# A nanobody against an anti-sigma factor antagonist

The surface this nanobody covers on its target, a bacterial anti-sigma factor antagonist, is built from helices and adjoining loops. It mixes small residues and hydrophobic side chains with several arginines and lysines.

Target sequence: MNLYTEYSSDRKQFIIRVKGKFDFSMVQEFRQAYSEIGEEPSIIVIDFRETEYIDSAALGMLLNMRKAIAPTKRTIQLINCRPEIRKILDISRFDKLFQID

Starting nanobody: QVQLVETGGGLVQPGGSLRLSCTASGFTGIVVLAYWVRQAPGKGLEWLSGIIIALNRKSYARSVKGRFTISRDNAKNTLYLQMNSLQPDDTAVYFCVKYYFDEEDLDSYEYWGQGTQVTVSS

The two are predicted to dock like this:
């Protein structure tokens, strides 16, 4: 199992944890994860702590999620990126589209 | 106006090759991602290949890895898909897709071409 979801204890955050390779093989799991978000959370967190690899398909999946969530005006945070993943996000201007911690 | 135009589709026999081109015009901003996707009759969209532009880093779906090659010519603002060893299952409308970042809006935009038909039939 490579993708996990949970709510924070105060239910203000919905957390998607990505393990291993974040690529097109996860597209269905990832889409299902953010399609199931209830109304309570104001923050959507994508946790890359266990993410080892990200590619062009994964970047597109993030942009598609951002577009799908945009009407709800929720904050999307990308956290715990390894240096190589953070570099990919920065050079692709994702720091302008997402909050990256 | 931003426009993406695909060319190079057509009818080809099994085992044959085609090269698709996607020429962009009217872009204002930085292209960050470029893709090829296809839609076979009665099916959903299938991602085939993409490039992270700033890194020139290419990736491929398993269904086309080894047979298809993505490339680009920056001077001509053109994206290519070289398709070899084509099979009937490759019959589809092929689309190029580009995401760009607009520094004035600080937002990203997705653009699609009109698509080009590829038919693989004996």

Every structure and binding outcome here is computed, reflecting a model's judgment of the interface rather than a measurement. Numbering runs sequentially along each chain, not by an antibody scheme, and residues belong to the nanobody unless marked as the target's.

The nanobody's first two binding loops, CDR1 and CDR2, gather around target S56 at the start of a helix. The third, CDR3, reaches target R66 and K67 further along it, and also target R93, K96 and L97. Each variant is compared with the baseline, the best design so far, and its replacements carry forward only if it ranks better.

## CDR2 and the CDR3 contacts

What does I52T do in CDR2?

Result: Predicted affinity decreases sharply. I52 rests against target D55, S56 and L59, and with threonine the model cannot place the nanobody reliably. A shorter, more polar side chain probably covers the target's leucine less well.

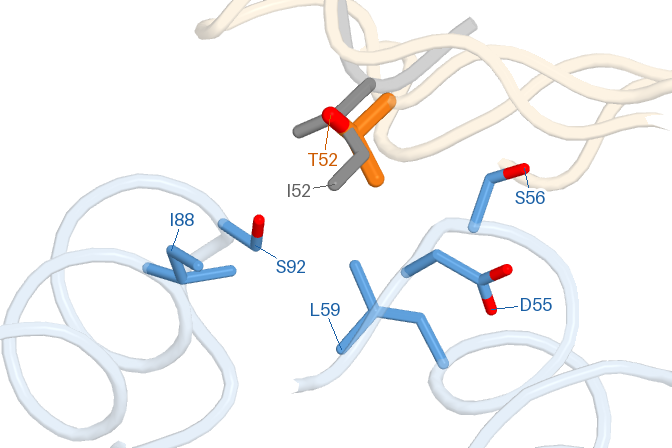
I52T beside target D55, S56 and L59, with the old side chain gray, the new one orange and target residues blue. Dashes in these pictures mark polar contacts in a single prediction; the text counts only contacts that most of the models share.

How do R57I, F101E and E110D fare together?

Result: This variant is a much poorer predicted binder. In the baseline, R57 hydrogen-bonds to the backbone of target I54, F101 lies against target R93, K96 and L97, and E110 forms a salt bridge with target K67. No dependable complex emerges, and the loss cannot be assigned to one replacement.

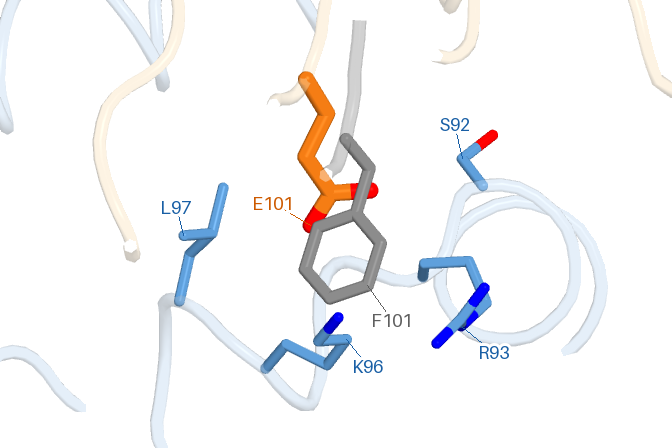
F101E with target S92, R93, K96 and L97.

What about Y35T, R57G and S108W, one in each loop?

Result: The combination ranks worse. Tryptophan extends position 108's contact from target L97 to target L63 and F94 as well. However, Y35's hydrogen bonds to the backbone of target S56 and G60 disappear, as do those from R57 to target I54 and from Y99 to target N64. The added hydrophobic contact may be too little to compensate.

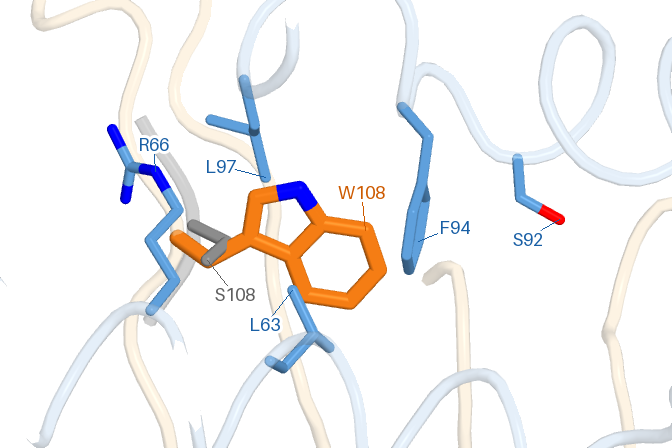
S108W among target L63, F94 and L97.

What happens with F101E alone?

Result: Predicted affinity is essentially unchanged, and the baseline stays. Glutamate gives up the ring's contacts with target R93, K96 and L97. Elsewhere, Y35 loses its backbone hydrogen bonds, while it and Y99 gain packing that may offset the losses. F101E by itself therefore does not explain the earlier drop with R57I and E110D.

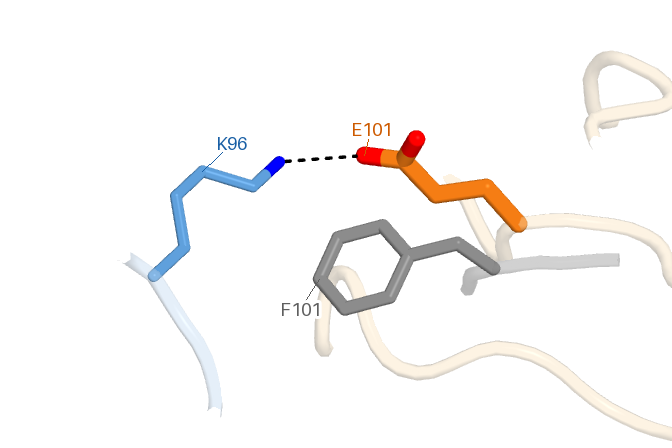
F101E near target K96, with the old binder laid onto the new pose.

How does E103H affect CDR3?

Result: The variant underperforms badly in silico. E103 forms a salt bridge with target R93, whereas the histidine variant has no trustworthy binding geometry. Histidine is mostly neutral, so losing the charge pair plausibly contributes.

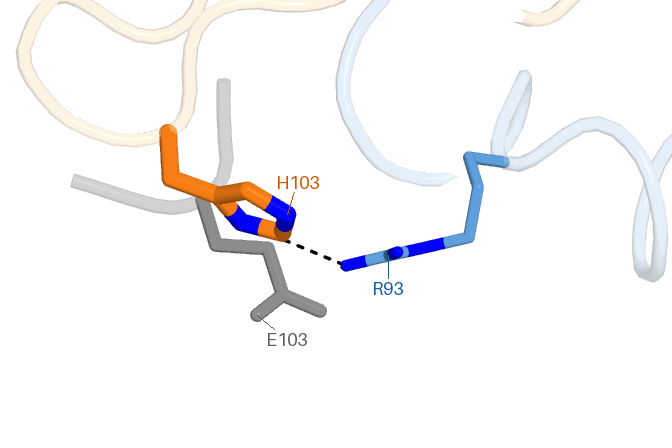
E103H next to target R93.

## Around the start of the target helix

What does I51K change in CDR2?

Result: A much weaker binder is expected. I51 only grazes target S56, and the lysine variant cannot be positioned with confidence. Direct contacts explain little here; the charge may disturb the nanobody's own packing beneath the loop.

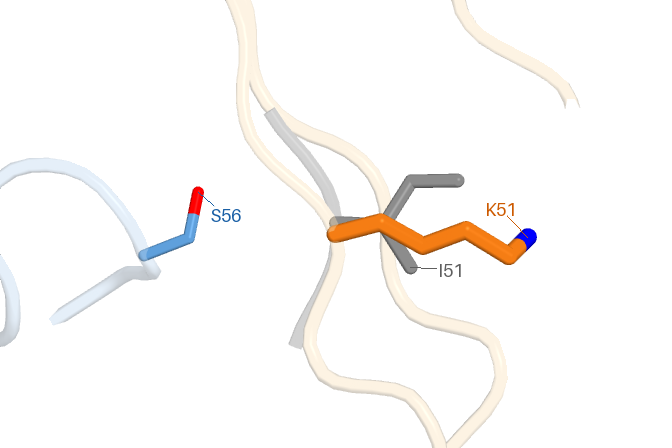
I51K near target S56.

And G50S, one position earlier?

Result: It ranks far worse. The backbone of G50 hydrogen-bonds to target S56, and with serine the binding mode becomes uncertain. Such a close approach may leave no room for a side chain.

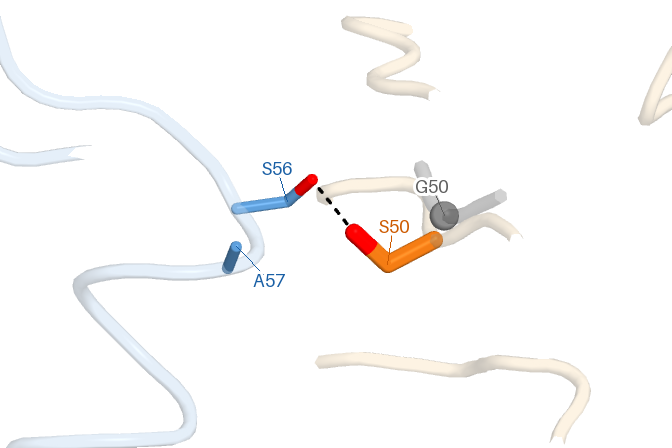
G50S beside target S56 and A57.

How does I52R compare with the baseline?

Result: Predicted affinity falls steeply. Isoleucine's fit against target D55, S56 and L59 gives way to an unreliable complex, although arginine could in principle pair with the aspartate. Together with I52T, this suggests a need for hydrophobic bulk of the right size.

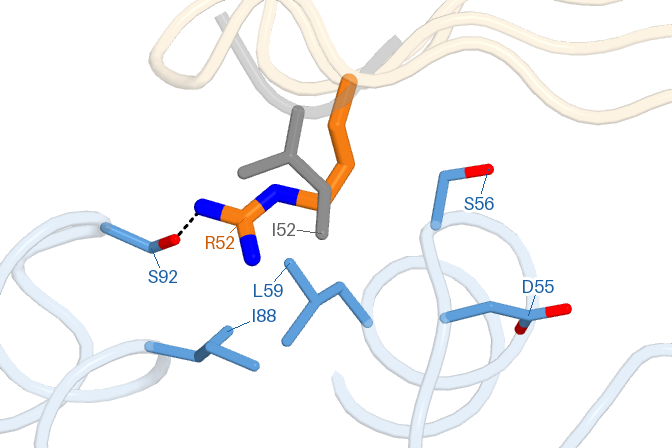
I52R with target D55, S56 and L59.

What follows from L33K in CDR1?

Result: The variant is a far poorer predicted binder. L33 sits on target S56 and L59, and the model finds no convincing arrangement for lysine. Burying a charge against the target's leucine is probably costly.

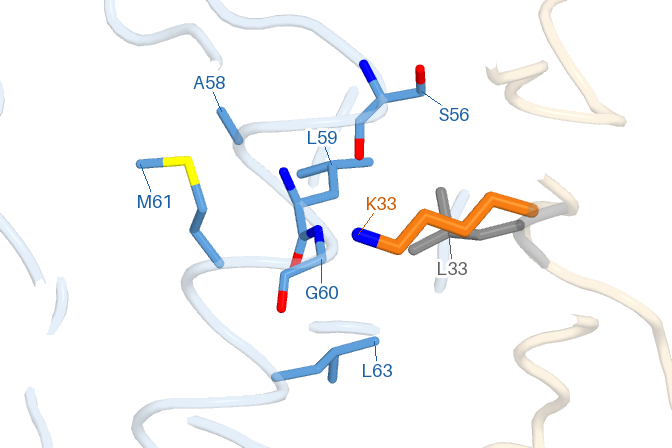
L33K near target S56, L59 and G60, with the variant laid onto the earlier design's pose.

What if CDR1 takes V32A, L33R and Y35V at once?

Result: The trio ranks far below the baseline. Beforehand, V32 brushes target S92 and R93, L33 covers target S56 and L59, and Y35 bonds to the target helix backbone. Afterwards, no placement is reliable. The charge at 33 and the missing hydroxyl at 35 are both plausible causes, but neither is isolated.

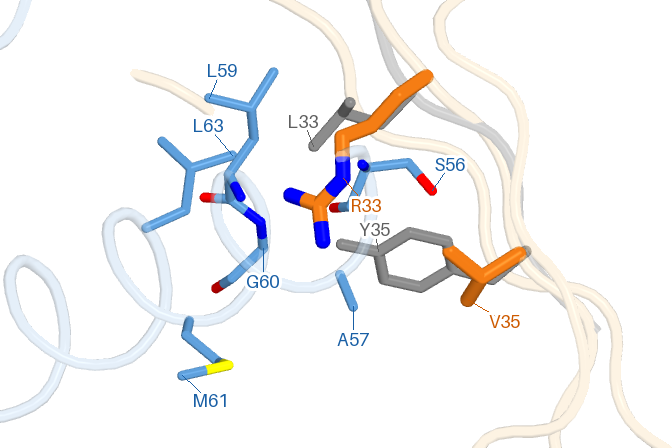
L33R and Y35V near target S56, L59 and G60, with the variant overlaid on the earlier design's pose.

## The basic edge and the helix face

What does D107E do in CDR3?

Result: Predicted affinity increases, and this variant becomes the baseline. Both aspartate and glutamate form a salt bridge with target R66. The contacts alone do not explain the gain, though glutamate's extra methylene may let the charges meet more comfortably.

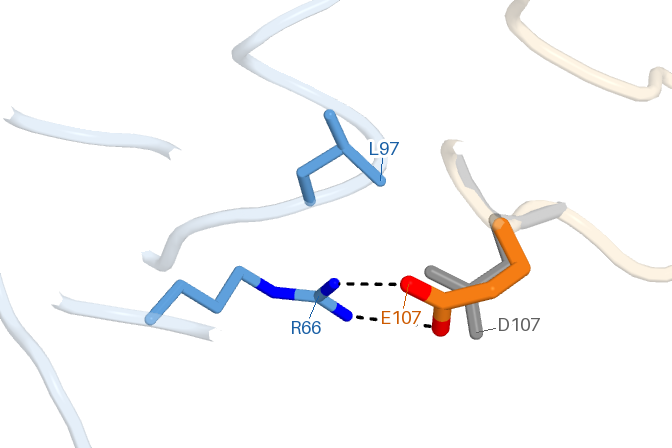
D107E with target R66 and L97.

With E107 in place, how does S59Q fare in CDR2?

Result: It underperforms by a wide margin in silico. Serine touches target D55 and hydrogen-bonds to target S56. Glutamine keeps the first contact and bonds to target Y53 and the backbone of target I54 and S56. Yet Y35 loses its backbone hydrogen bonds and L33 leaves target S56, suggesting that the longer side chain makes its bonds at its neighbours' expense.

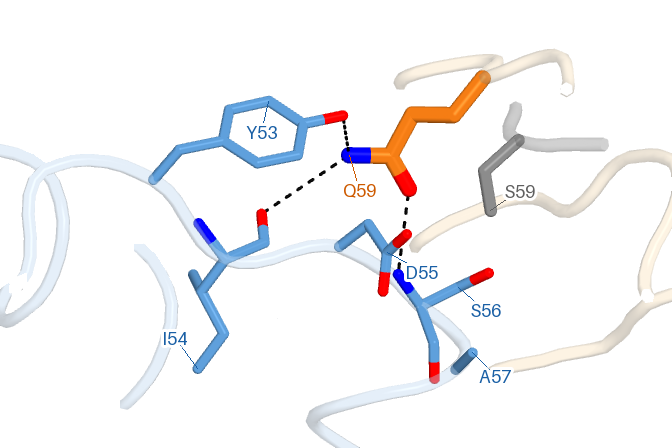
S59Q among target Y53, I54, D55 and S56.

What about S59P at the same position?

Result: This is expected to be a much weaker binder. The complex is too uncertain to read new contacts from. Proline lacks the hydroxyl that serine can offer target S56, and its ring may also strain the nanobody backbone.

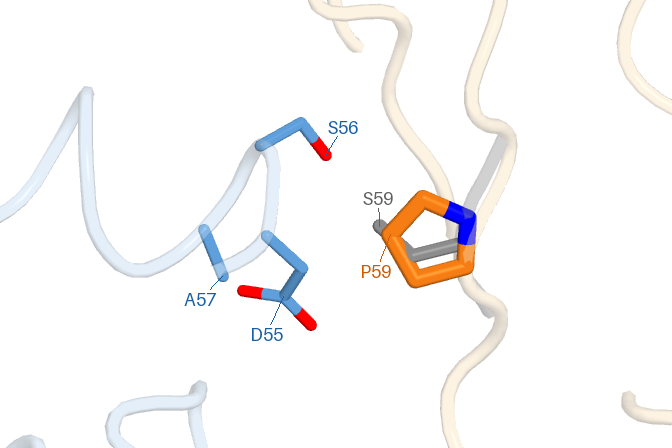
S59P beside target D55, S56 and A57, with the variant laid onto the earlier design's pose.

How do L33Y, I52N and E110Q behave in combination?

Result: Predicted affinity decreases greatly. The replacements alter both L33 and I52, which cover target L59, and remove the charge that pairs with target K67. No clear binding mode remains. The outcome fits the earlier sensitivity at 33 and 52, without separating the effects.

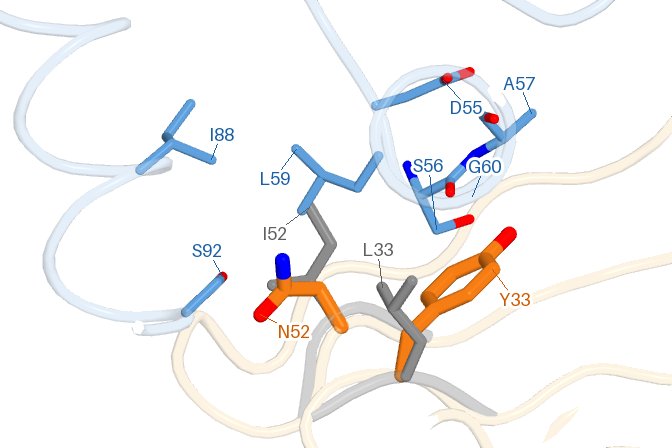
L33Y and I52N near target D55, S56 and L59, with the variant overlaid on the earlier design's pose.

What is the effect of F101L in CDR3?

Result: The variant is a better predicted binder, so L101 joins E107 in the baseline. Leucine meets target R93, K96 and L97, as phenylalanine does. Y35 gains packing and a hydrogen bond with target A57, and the backbone of L106 bonds to target R66, while S108 leaves target L97 and E110 loses its salt bridge to target K67. A smaller hydrophobic side chain may let the loop settle more favorably.

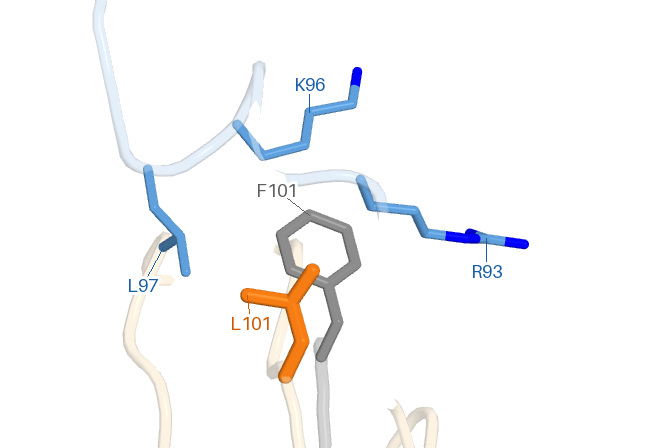
F101L against target R93, K96 and L97.

## The rim and centre of the interface

What do V32L, R57M and D105E do together?

Result: They outperform the baseline in silico, and all three carry forward. Position 32 still skims target L63 and S92, and position 105 has no consistent partner either way. R57, by now only loosely near target Y53, I54, E84 and I88, becomes a methionine resting on target D55. That is the clearest new contact, but it cannot take the credit alone. Y35's hydrogen bond to target A57 also disappears.

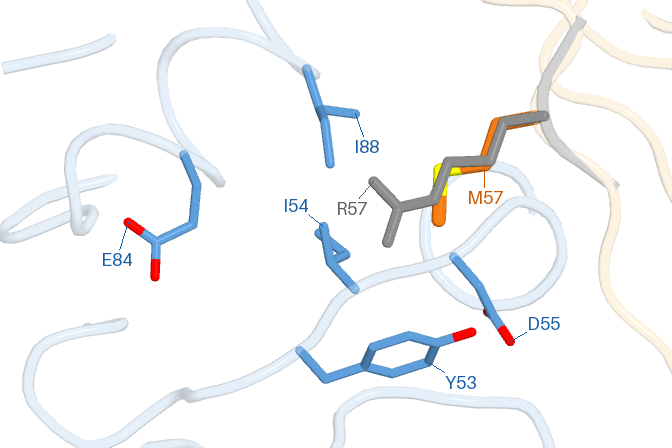
R57M with target Y53, I54, D55, E84 and I88.

Where does the set A54R, E103N and S108D rank?

Result: It ranks worse. Position 54 stays on target I91, but N103 trades the salt bridge with target R93 for a glancing contact with target K96, and position 108 loses its backbone hydrogen bond to target K67. New contacts, including L106 on target L97, apparently do not make up the difference. Unlike E103H, this variant keeps a defined interface without the acid at 103.

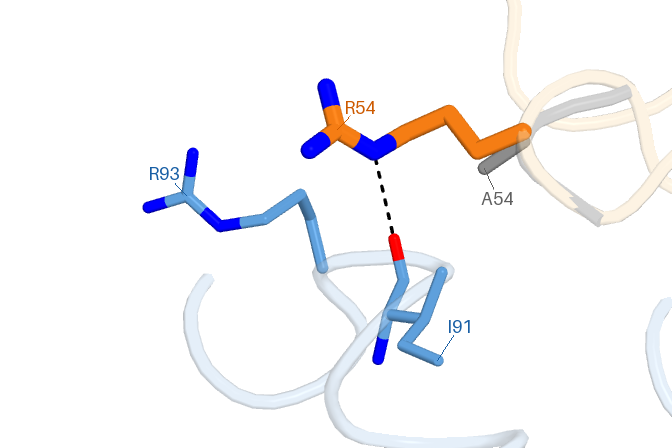
A54R near target I91 and R93.

What comes of I30E, G50Q and S108E?

Result: The variant is a much poorer predicted binder. In the baseline, I30 leans on target R93, G50 lies just within reach of target S56, and the S108 backbone bonds to target K67. The new complex is unreliable, even though both added acids sit where basic partners seem available. G50S makes crowding at 50 a reasonable suspect, though not the only one.

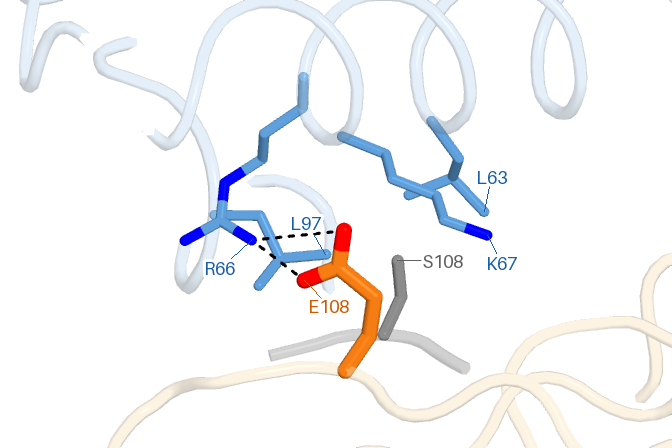
S108E among target L63, R66, K67 and L97.

How does CDR1 respond to L33F?

Result: Predicted affinity drops markedly. Phenylalanine keeps leucine's contacts with target S56 and L59 and adds target G60, L63 and F94. Meanwhile, Y35 loses its hydrogen bond and packing with target S56, and I30 leaves target R93. The ring may wedge its neighbours out of position, so touching more of the target need not mean fitting it better.

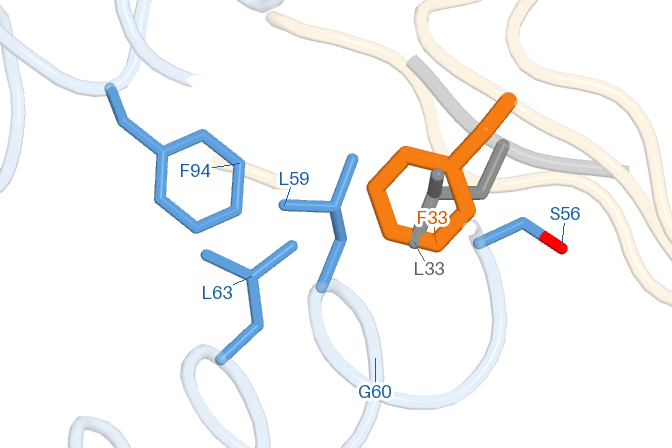
L33F against target S56, L59, G60, L63 and F94.

## The whole interface

The best design carries V32L, R57M, F101L, D105E and D107E. It ranks far better than the start, and its interface is predicted with confidence.

Final sequence: QVQLVETGGGLVQPGGSLRLSCTASGFTGIVLLAYWVRQAPGKGLEWLSGIIIALNMKSYARSVKGRFTISRDNAKNTLYLQMNSLQPDDTAVYFCVKYYLDEEELESYEYWGQGTQVTVSS

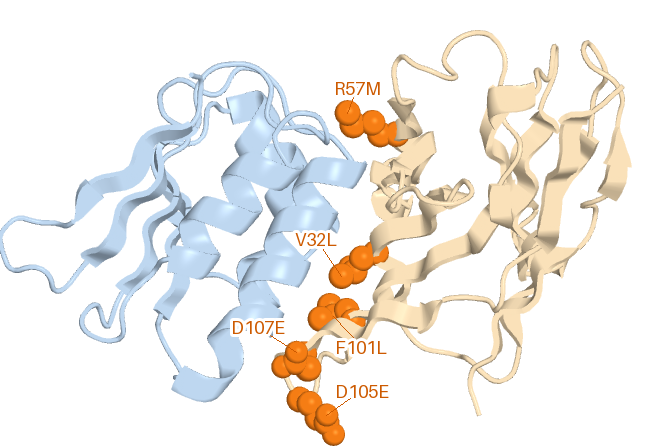
The final complex, with the target pale blue, the nanobody pale orange and side chains that differ from the start as orange spheres.

Around target S56 and L59, the predictions favor a close fit: medium-sized aliphatic side chains at 33 and 52, glycine at 50, a small hydrogen-bonding serine at 59, and isoleucine retained at 51. Y35 supplies hydrogen bonds to the target backbone. Framework W47 covers target F24 and A57, and L55 covers target I88 and I91, although neither is varied here.

Along the target's basic edge, the predictions favor glutamates at 103 and 107, paired with target R93 and R66, and leucine at the more tolerant position 101. Methionine at 57 is supported only as part of a combination, and the salt bridge from E110 appears dispensable.

The changes to avoid, in these models, are positive charge at 33, 51 or 52, extra bulk at 33, 50 or 59, a small polar residue at 52, proline at 59 and histidine at 103. The predictions favor preserving the snug fit on the target helix while making modest adjustments to side-chain length and shape around it.